Biochemist: The binder covers a surface of strands and loops, with a helix at one edge, on a bacterial FHA domain-containing protein. It is an antibody Fv, numbered sequentially along each chain.

The target sequence: MAHRYKLGKGETCSLLVEEESISPEHAVFIDCGDYLRIEDISKNGTYLVRHSVRRRLTKHVIEPLRNDDVLFFGYMDQAFDVHEIFSQIKAMRLPVGSQRVRCGVHGIIHMENKRCPLCPP

The starting heavy and light chains: VH: QVQLQQSGAELVKPGASVKLSCKASGYTFTKYFMYWVKQRPGQGLEWIGEIYTRRGNTNFNEKFKSKATLTVDKSSSTAYMQLSSLTSEDSAVYYCTRGFRIQYWGQGTLVTVSA VL: DIQMTQSPASLSVSVGETVTITCRASENIDNFLAWYQQKQGKSPQLLVYAADKLADGVPSRFSGSGSGTQYSLKINSLQSEDFGSYYCQHTFKRPFTFGGGTKLEIK

Here is the predicted structure of the unmutated complex.
């Protein structure tokens, strides 16, 4: 199940950014396990820098992110590293050991974000 | 308040190297890019390159890629630019700046290359 | 590299006049354009970002406009403190090149 995390200055945001140009609900991050997707829902825009090119995200369009992407929200000068946002989101997941899955090959129960101990690394 | 305090003027000989510093205060150093800009006497501005202070990765104007080396010291909130193999063409004022939407500029460092 | 062609190179005007400085990019820069003012002996100061957004503390007599490859800075009712040099810069893709500058002199 993909979990959603809101970024903004509003009380309901898991990723709080207190700045005048930021919307109360500015962007939604979607945790896809090993990468993030983003949806811009802001008034003043969300901007993606990838491979030396800066562009404004299309509002309400869900797009994949790469770990080496950099985001800017509204008119903020601060850079937001997608790698670090993803680390913060990973820390918001359920504690290690609270989500267990059964390996389809070996039948061994293991953490959902780790390999079965009998599968090759 | 945001301040970028640059090192003092340098008088150097051709072929030498010089290392310029830019000490940041009034903000979280690792949350912003730092840019460097060259201005020769009586001439316009040239973008040299940038460093993402958090990761240390750099991008350069190709013109300066073999001339300039950018580094940071996170513990002192200081960015550095080393200029190598100096010639008279390197005589200029060099600025550091923070970010590109809201720009804060250092006061500039004059480098004079003289035989 | 994107080349920025700025005009005029110099301009001699009187206090109270209206001045327009233009900047032409060699390719589309999608409003990733800033304007700076530099007074003699000082660092450049941001006037306009994102083509038409005034930086904090900049008087409303300054305005930016344009899109695509063509951009302008307008100064209404010129004041004596406005003389100096003006530069455009794009921030669309690296390298972030500047225009050649405009020296604004008081007549």
């Amino acid at each position: 199940m993909a979990h959603r995390y809101k970024l903004g200055k509003g009380e309901t945001c898991s990723l709080l950014v207190e700045e005048e140009s930021i919307s109360p609900e500015h962007a939604v991050f979607i945790d896809c396990g090993d990468y993030l997707r983003i949806e811009d829902i802001s008034k003043n825009g969300t901007y993606l820098v990838r491979h030396s090119v800066r562009r404004r995200l299309t509002k309400h369009v869900i797009e994949p992110l790469r770990n080496d992407d950099v985001l800017f929200f509204g008119y903020m000068d601060q850079a937001f590293d997608v790698h670090e946002i993803f680390s913060q989101i990973k820390a918001m997941r359920l504690p290690v050991g609270s989500q267990r899955v059964r390996c389809g090959v070996h039948g061994i129960i293991h953490m959902e974000n780790k390999r079965c101990p009998l599968c090759p690394p | 308040q945001v301040q970028l305090q640059q090192s003092g003027a340098e008088l150097v000989k051709p072929g030498a190297s010089v290392k310029l510093s830019c000490k940041a205060s009034g903000y979280t150093f690792t949350k912003y890019f730092m840019y460097w800009v060259k201005q020769r006497p009586g001439q316009g501005l040239e973008w040299i390159g940038e460093i993402y202070t958090r990761r240390g990765n750099t991008n350069f104007n190709e013109k300066f890629k073999s001339k300039a080396t950018l580094t940071v010291d996170k513990s002192s909130s200081t960015a550095y630019m080393q200029l190598s193999s100096l010639t008279s063409e390197d005589s200029a004022v060099y600025y550091c700046t923070r970010g590109f939407r809201i720009q804060y500029w250092g006061q500039g460092t004059l480098v004079t290359v003289s035989a | 590299d994107i080349q920025m062609t700025q005009s005029p190179a110099s301009l001699s005007v009187s206090v109270g006049e209206t001045v327009t400085i233009t900047c032409r990019a060699s390719e589309n820069i999608d409003n990733f354009l800033a304007w700076y003012q530099q007074k003699q002996g000082k660092s450049p100061q941001l006037l306009v970002y994102a083509a038409d957004k005034l930086a904090d503390g900049v008087p409303s007599r300054f305005s930016g406009s344009g899109s695509g490859t063509q951009y302008s800075l307008k100064i209404n009712s010129l004041q004596s403190e406005d003389f100096g040099s003006y530069y455009c810069q794009h921030t669309f893709k690296r390298p972030f090149t500047f225009g050649g500058g405009t020296k604004l002199e008081i007549k």

Structural biologist: That surface includes the target's aromatic Tyr47, Phe72 and Tyr75, basic Arg54, and acidic Asp77, Asp81 and Glu84. The structures and binding effects, however plausible, are all computed, not measured.

Biochemist: Does heavy F100L, in CDR-H3, undermine what the starting design does well?

Structural biologist: No, it is predicted to keep pace. Leucine rests against the target's Arg54 and Phe72 as phenylalanine does, so an aromatic ring seems dispensable here. The parent, our best design so far, is unchanged.

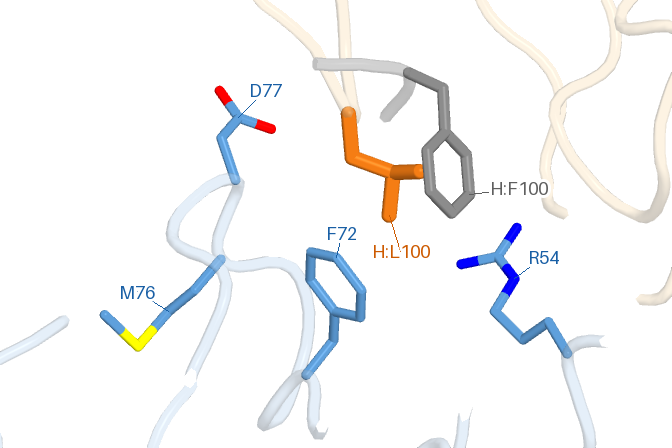
Heavy F100L near target Arg54, Phe72 and Asp77, with the old side chain gray, the new one orange and target residues blue. In every panel, a dashed line is a polar contact in that particular model; a bond that most other predictions lack is treated as absent in the text.

Biochemist: Is the heavy Y52G variant a weaker or stronger partner?

Structural biologist: Weaker, the prediction says. This CDR-H2 tyrosine lies against the target's Ala79 and Asp81, and with glycine the complex cannot be placed reliably. Removing the ring probably takes away a supporting surface and loosens the loop.

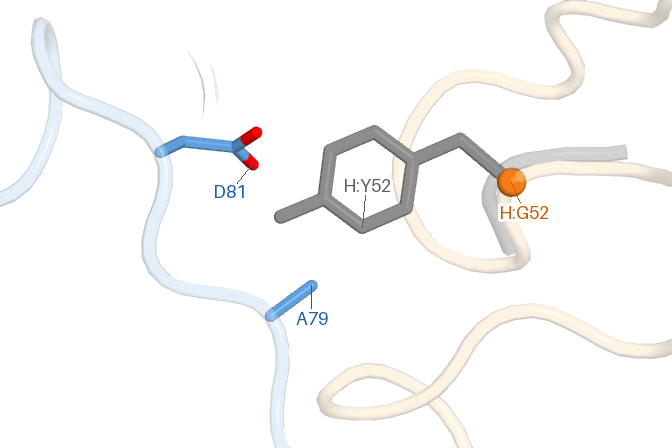
Heavy Y52G with target Ala79 and Asp81.

Biochemist: Does heavy G99D raise, lower or preserve binding?

Structural biologist: It lowers predicted binding. The CDR-H3 glycine only grazes the target's Asp77, whereas aspartate presses a second negative charge against it. Repulsion is the likely cost.

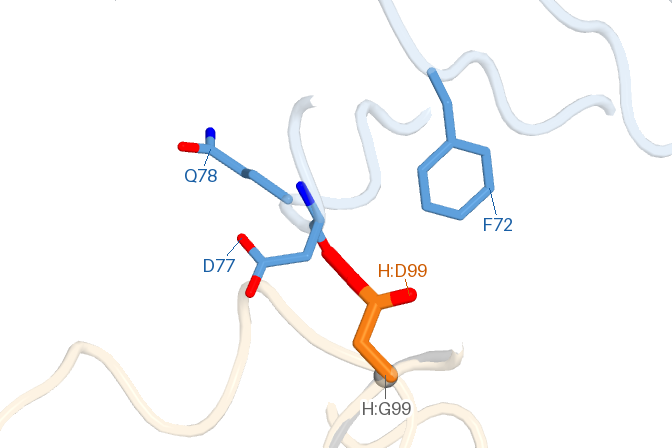
Heavy G99D with target Phe72, Asp77 and Gln78.

Biochemist: Any penalty from heavy R54V together with heavy N59R?

Structural biologist: Yes, a predicted penalty. In the parent's CDR-H2, Arg54 forms salt bridges with the target's Asp81 and Glu84, while Asn59 brushes target Ser52. The variant has no dependable pose, and I can't assign the loss to either substitution.

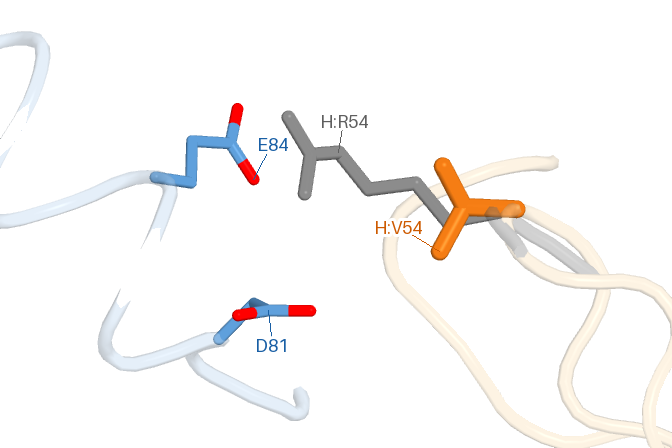
Heavy R54V with target Asp81 and Glu84.

Biochemist: I'm tempted to drop light K93G. Would I miss a better binder?

Structural biologist: Yes, keep it; it is predicted to bind better and becomes the parent. The CDR-L3 lysine hardly reaches the target's Ser52, and glycine makes no lasting contact, so contacts don't explain the gain. The loop may benefit from more flexibility or less positive charge.

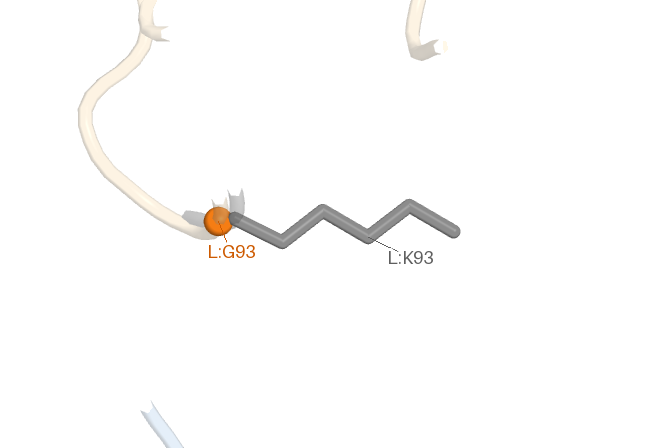
Light K93G, with the old binder overlaid on the new pose and no target residue near enough to draw.

Biochemist: Does heavy R101H undermine this parent's strengths?

Structural biologist: No, it builds on them, with a large predicted gain, and is carried forward. In the parent, this CDR-H3 arginine pairs with the target's Glu19 and Glu20, although in the starting design it sits by target Tyr75, close to the like-charged target Arg54. Histidine lies against Tyr75, hydrogen-bonds to the Gly74 backbone and makes a backbone hydrogen bond with Asp77. Heavy Glu50 also gains a salt bridge to target Arg54. I infer that a compact, mostly neutral ring settles the loop here better than a long cation.

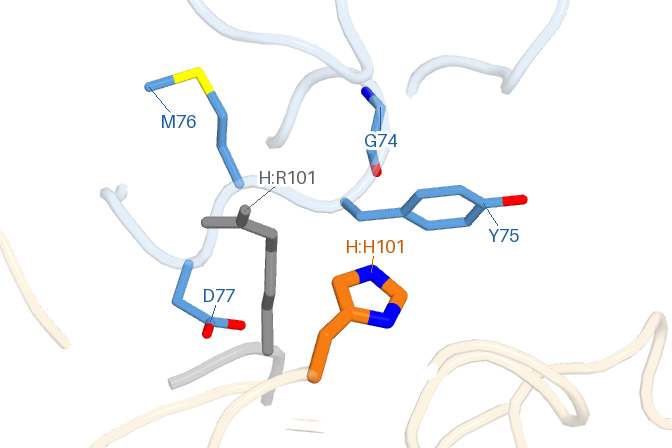
Heavy R101H, with the old binder overlaid on the new pose, beside target Gly74, Tyr75 and Asp77.

Biochemist: Is the variant with heavy R54F and light F96I a weaker or stronger partner?

Structural biologist: Stronger, by prediction, so both enter the parent. Heavy Phe54 gives up arginine's salt bridges but still covers the target's Asp81 and Glu84. In CDR-L3, the smaller isoleucine draws back from target Arg54, which also loses its bridge to heavy Glu50. Meanwhile heavy Phe33 and Phe100 reach target Val49. Better packing may outweigh the lost ion pairs, but neither substitution can claim the credit alone.

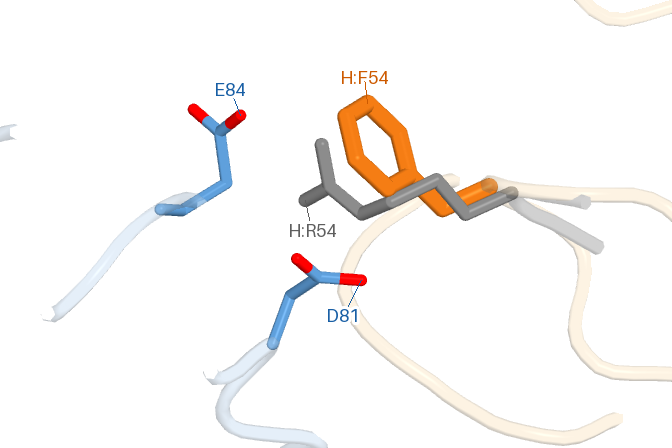
Heavy R54F with target Asp81 and Glu84.

Biochemist: Does heavy F100R with light R94N raise, lower or preserve binding?

Structural biologist: It preserves it in the model, and the parent stays. Heavy Phe100 by now touches the target's Tyr47, Val49, Arg54, Phe72 and Asp77. Arginine keeps the backbone hydrogen bond to Asp77 and leans on Arg54, despite their like charges. Light Asn94, in CDR-L3, loses its predecessor's hydrogen bonds to the backbone of target His51 and Ser52. Heavy Asn59 picks up Ser52, but the contacts don't really explain why so much is lost so cheaply.

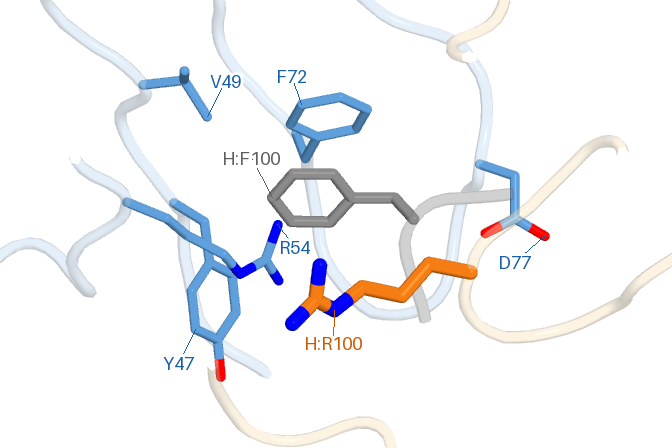
Heavy F100R with target Tyr47, Val49, Arg54, Phe72 and Asp77.

Biochemist: Any penalty from light R94N alone?

Structural biologist: None predicted, and no bonus either, so it isn't adopted. Asparagine hydrogen-bonds to the backbone of target Arg54 instead of His51 and Ser52, while heavy Thr58 and Asn59 bond to Ser52. This edge of the site seems to accept alternative polar arrangements.

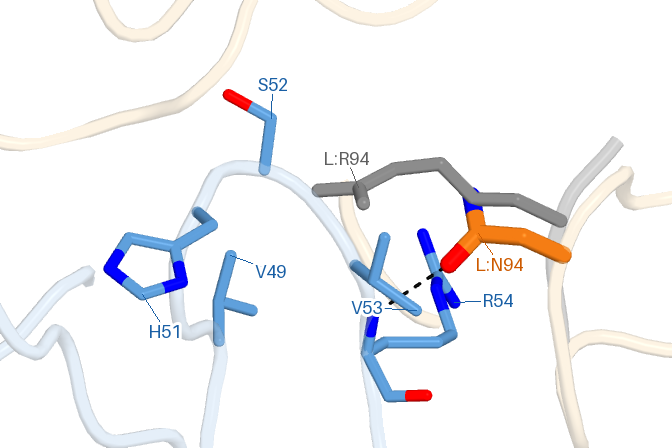
Light R94N with target His51, Ser52 and Arg54.

Biochemist: Would dropping heavy I102L mean missing a better binder?

Structural biologist: No, drop it; predicted binding declines. Ile102 makes a backbone hydrogen bond with the target's Asp77, while leucine holds no stable contact. Heavy Phe100 also loses target Tyr47, and heavy Phe33 loses Val49. Isoleucine's branching next to the backbone may help hold CDR-H3 in shape.

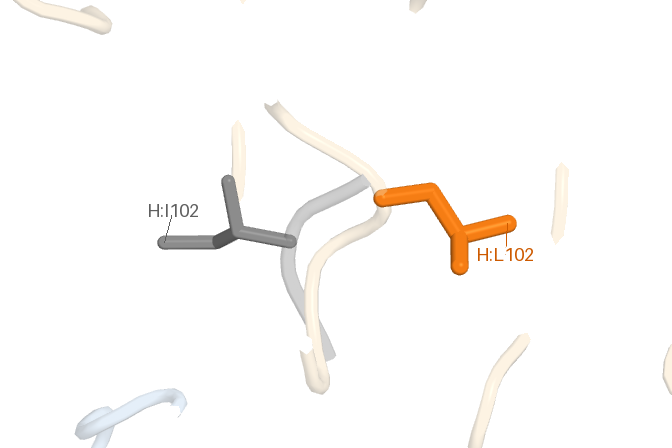
Heavy I102L, with the old binder overlaid on the new pose and no target residue within drawing range.

Biochemist: Does heavy F100Y with light A50S undermine the parent?

Structural biologist: Yes, the prediction says it does. Tyrosine retains the backbone hydrogen bond to target Asp77 but none of phenylalanine's packing. In CDR-L2, serine loses alanine's contact with target Tyr75. Each adds a hydroxyl that may fit poorly, but either could be responsible, especially since position 100 tolerates other changes.

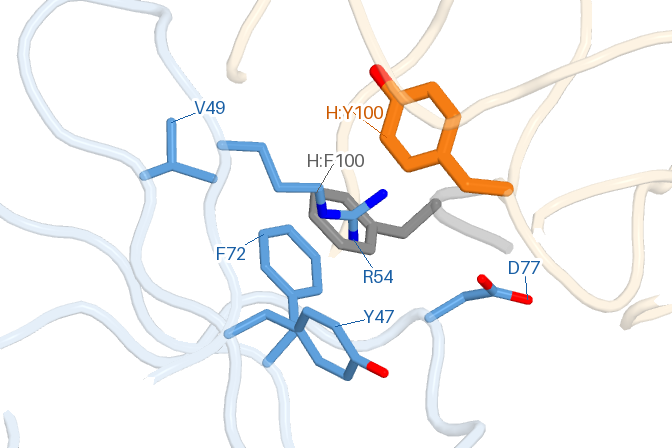
Heavy F100Y with target Tyr47, Val49, Arg54, Phe72 and Asp77.

Biochemist: Is heavy K31N a weaker or stronger partner?

Structural biologist: Neither, as modelled, and the parent stands. Both residues at this CDR-H1 position touch the target's Gln78 and bond backbone to backbone with Ala79, which needs no positive charge.

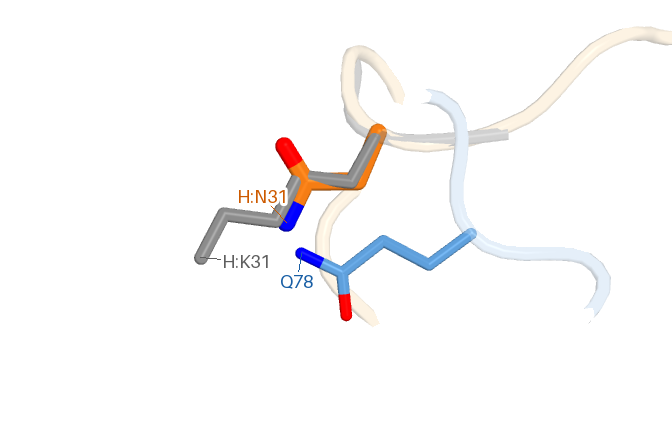
Heavy K31N with target Gln78.

Biochemist: Does heavy R55D raise, lower or preserve binding?

Structural biologist: It lowers predicted binding sharply. This CDR-H2 arginine forms a salt bridge with the target's Asp81; aspartate finds no lasting partner, and neighboring heavy Phe54 loses Asp81 too. Heavy Lys31 gains a bridge to target Glu84, evidently not enough. The acidic patch probably repels the reversed charge.

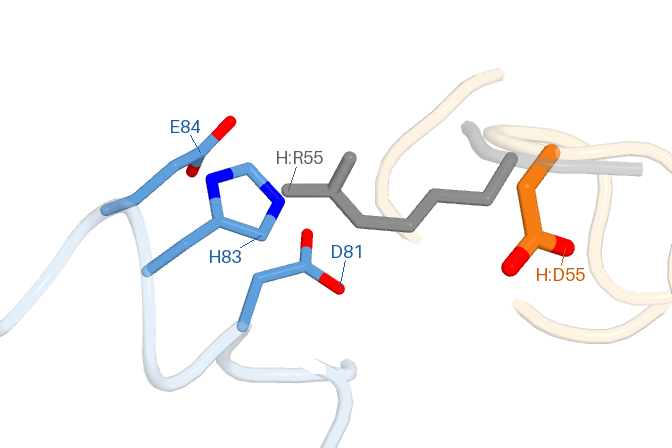
Heavy R55D with target Asp81, His83 and Glu84.

Biochemist: Any penalty from heavy Y32F?

Structural biologist: None is predicted, nor any bonus, so tyrosine stays. Either ring in CDR-H1 rests on the target's Asp77 and Gln78, suggesting the hydroxyl adds little.

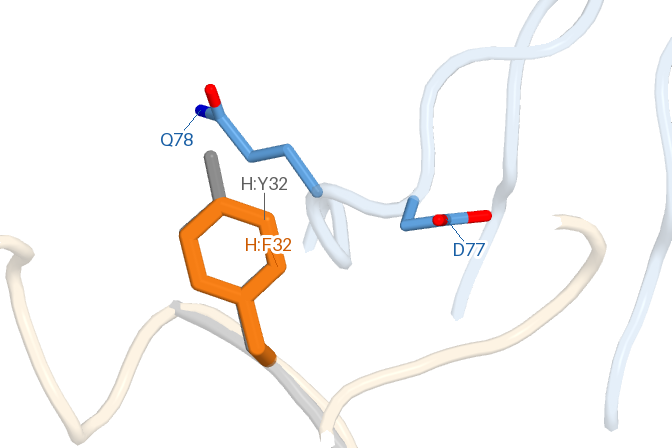
Heavy Y32F with target Asp77 and Gln78.

Biochemist: Which design is best overall?

Structural biologist: The one carrying light K93G and F96I with heavy R54F and R101H. It is predicted to bind far better than the start, with a confidently modelled interface.

Its sequence: VH: QVQLQQSGAELVKPGASVKLSCKASGYTFTKYFMYWVKQRPGQGLEWIGEIYTFRGNTNFNEKFKSKATLTVDKSSSTAYMQLSSLTSEDSAVYYCTRGFHIQYWGQGTLVTVSA VL: DIQMTQSPASLSVSVGETVTITCRASENIDNFLAWYQQKQGKSPQLLVYAADKLADGVPSRFSGSGSGTQYSLKINSLQSEDFGSYYCQHTFGRPITFGGGTKLEIK

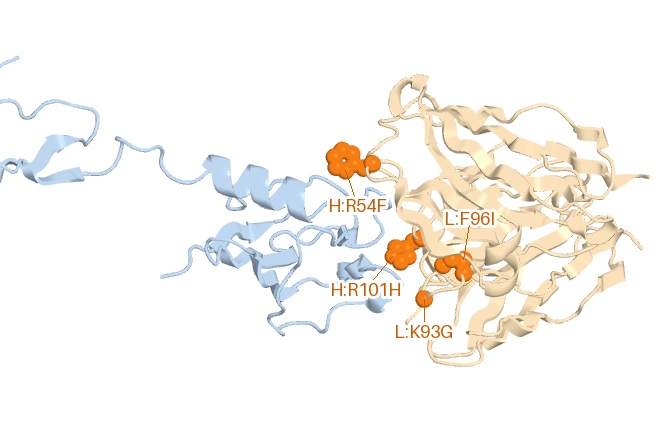
The whole final complex, with the target pale blue, the binder pale orange and side chains that differ from the start as orange spheres.

Biochemist: So what does this target want from a binder?

Structural biologist: The predictions favor a CDR-H3 whose backbone hydrogen-bonds to target Asp77, with glycine at heavy 99, histidine at 101 against target Tyr47 and Tyr75, and isoleucine at 102. Heavy Phe100 packs widely, including on target Val49 and Phe72, yet its position accepts some alternatives.

Around the target's Asp81 and Glu84, they favor heavy Tyr52 for bulk and Arg55 for positive charge. Heavy Phe54 suits that patch alongside light Ile96, and glycine is preferred at light 93. There is latitude at heavy 31 and light 94, and either tested ring serves at heavy 32.

They disfavor acids facing target Asp77 or Asp81, stripping the ring from heavy 52, and leucine at heavy 102. Also avoid heavy R54V with N59R, and heavy F100Y with light A50S, though those verdicts apply only to the pairs.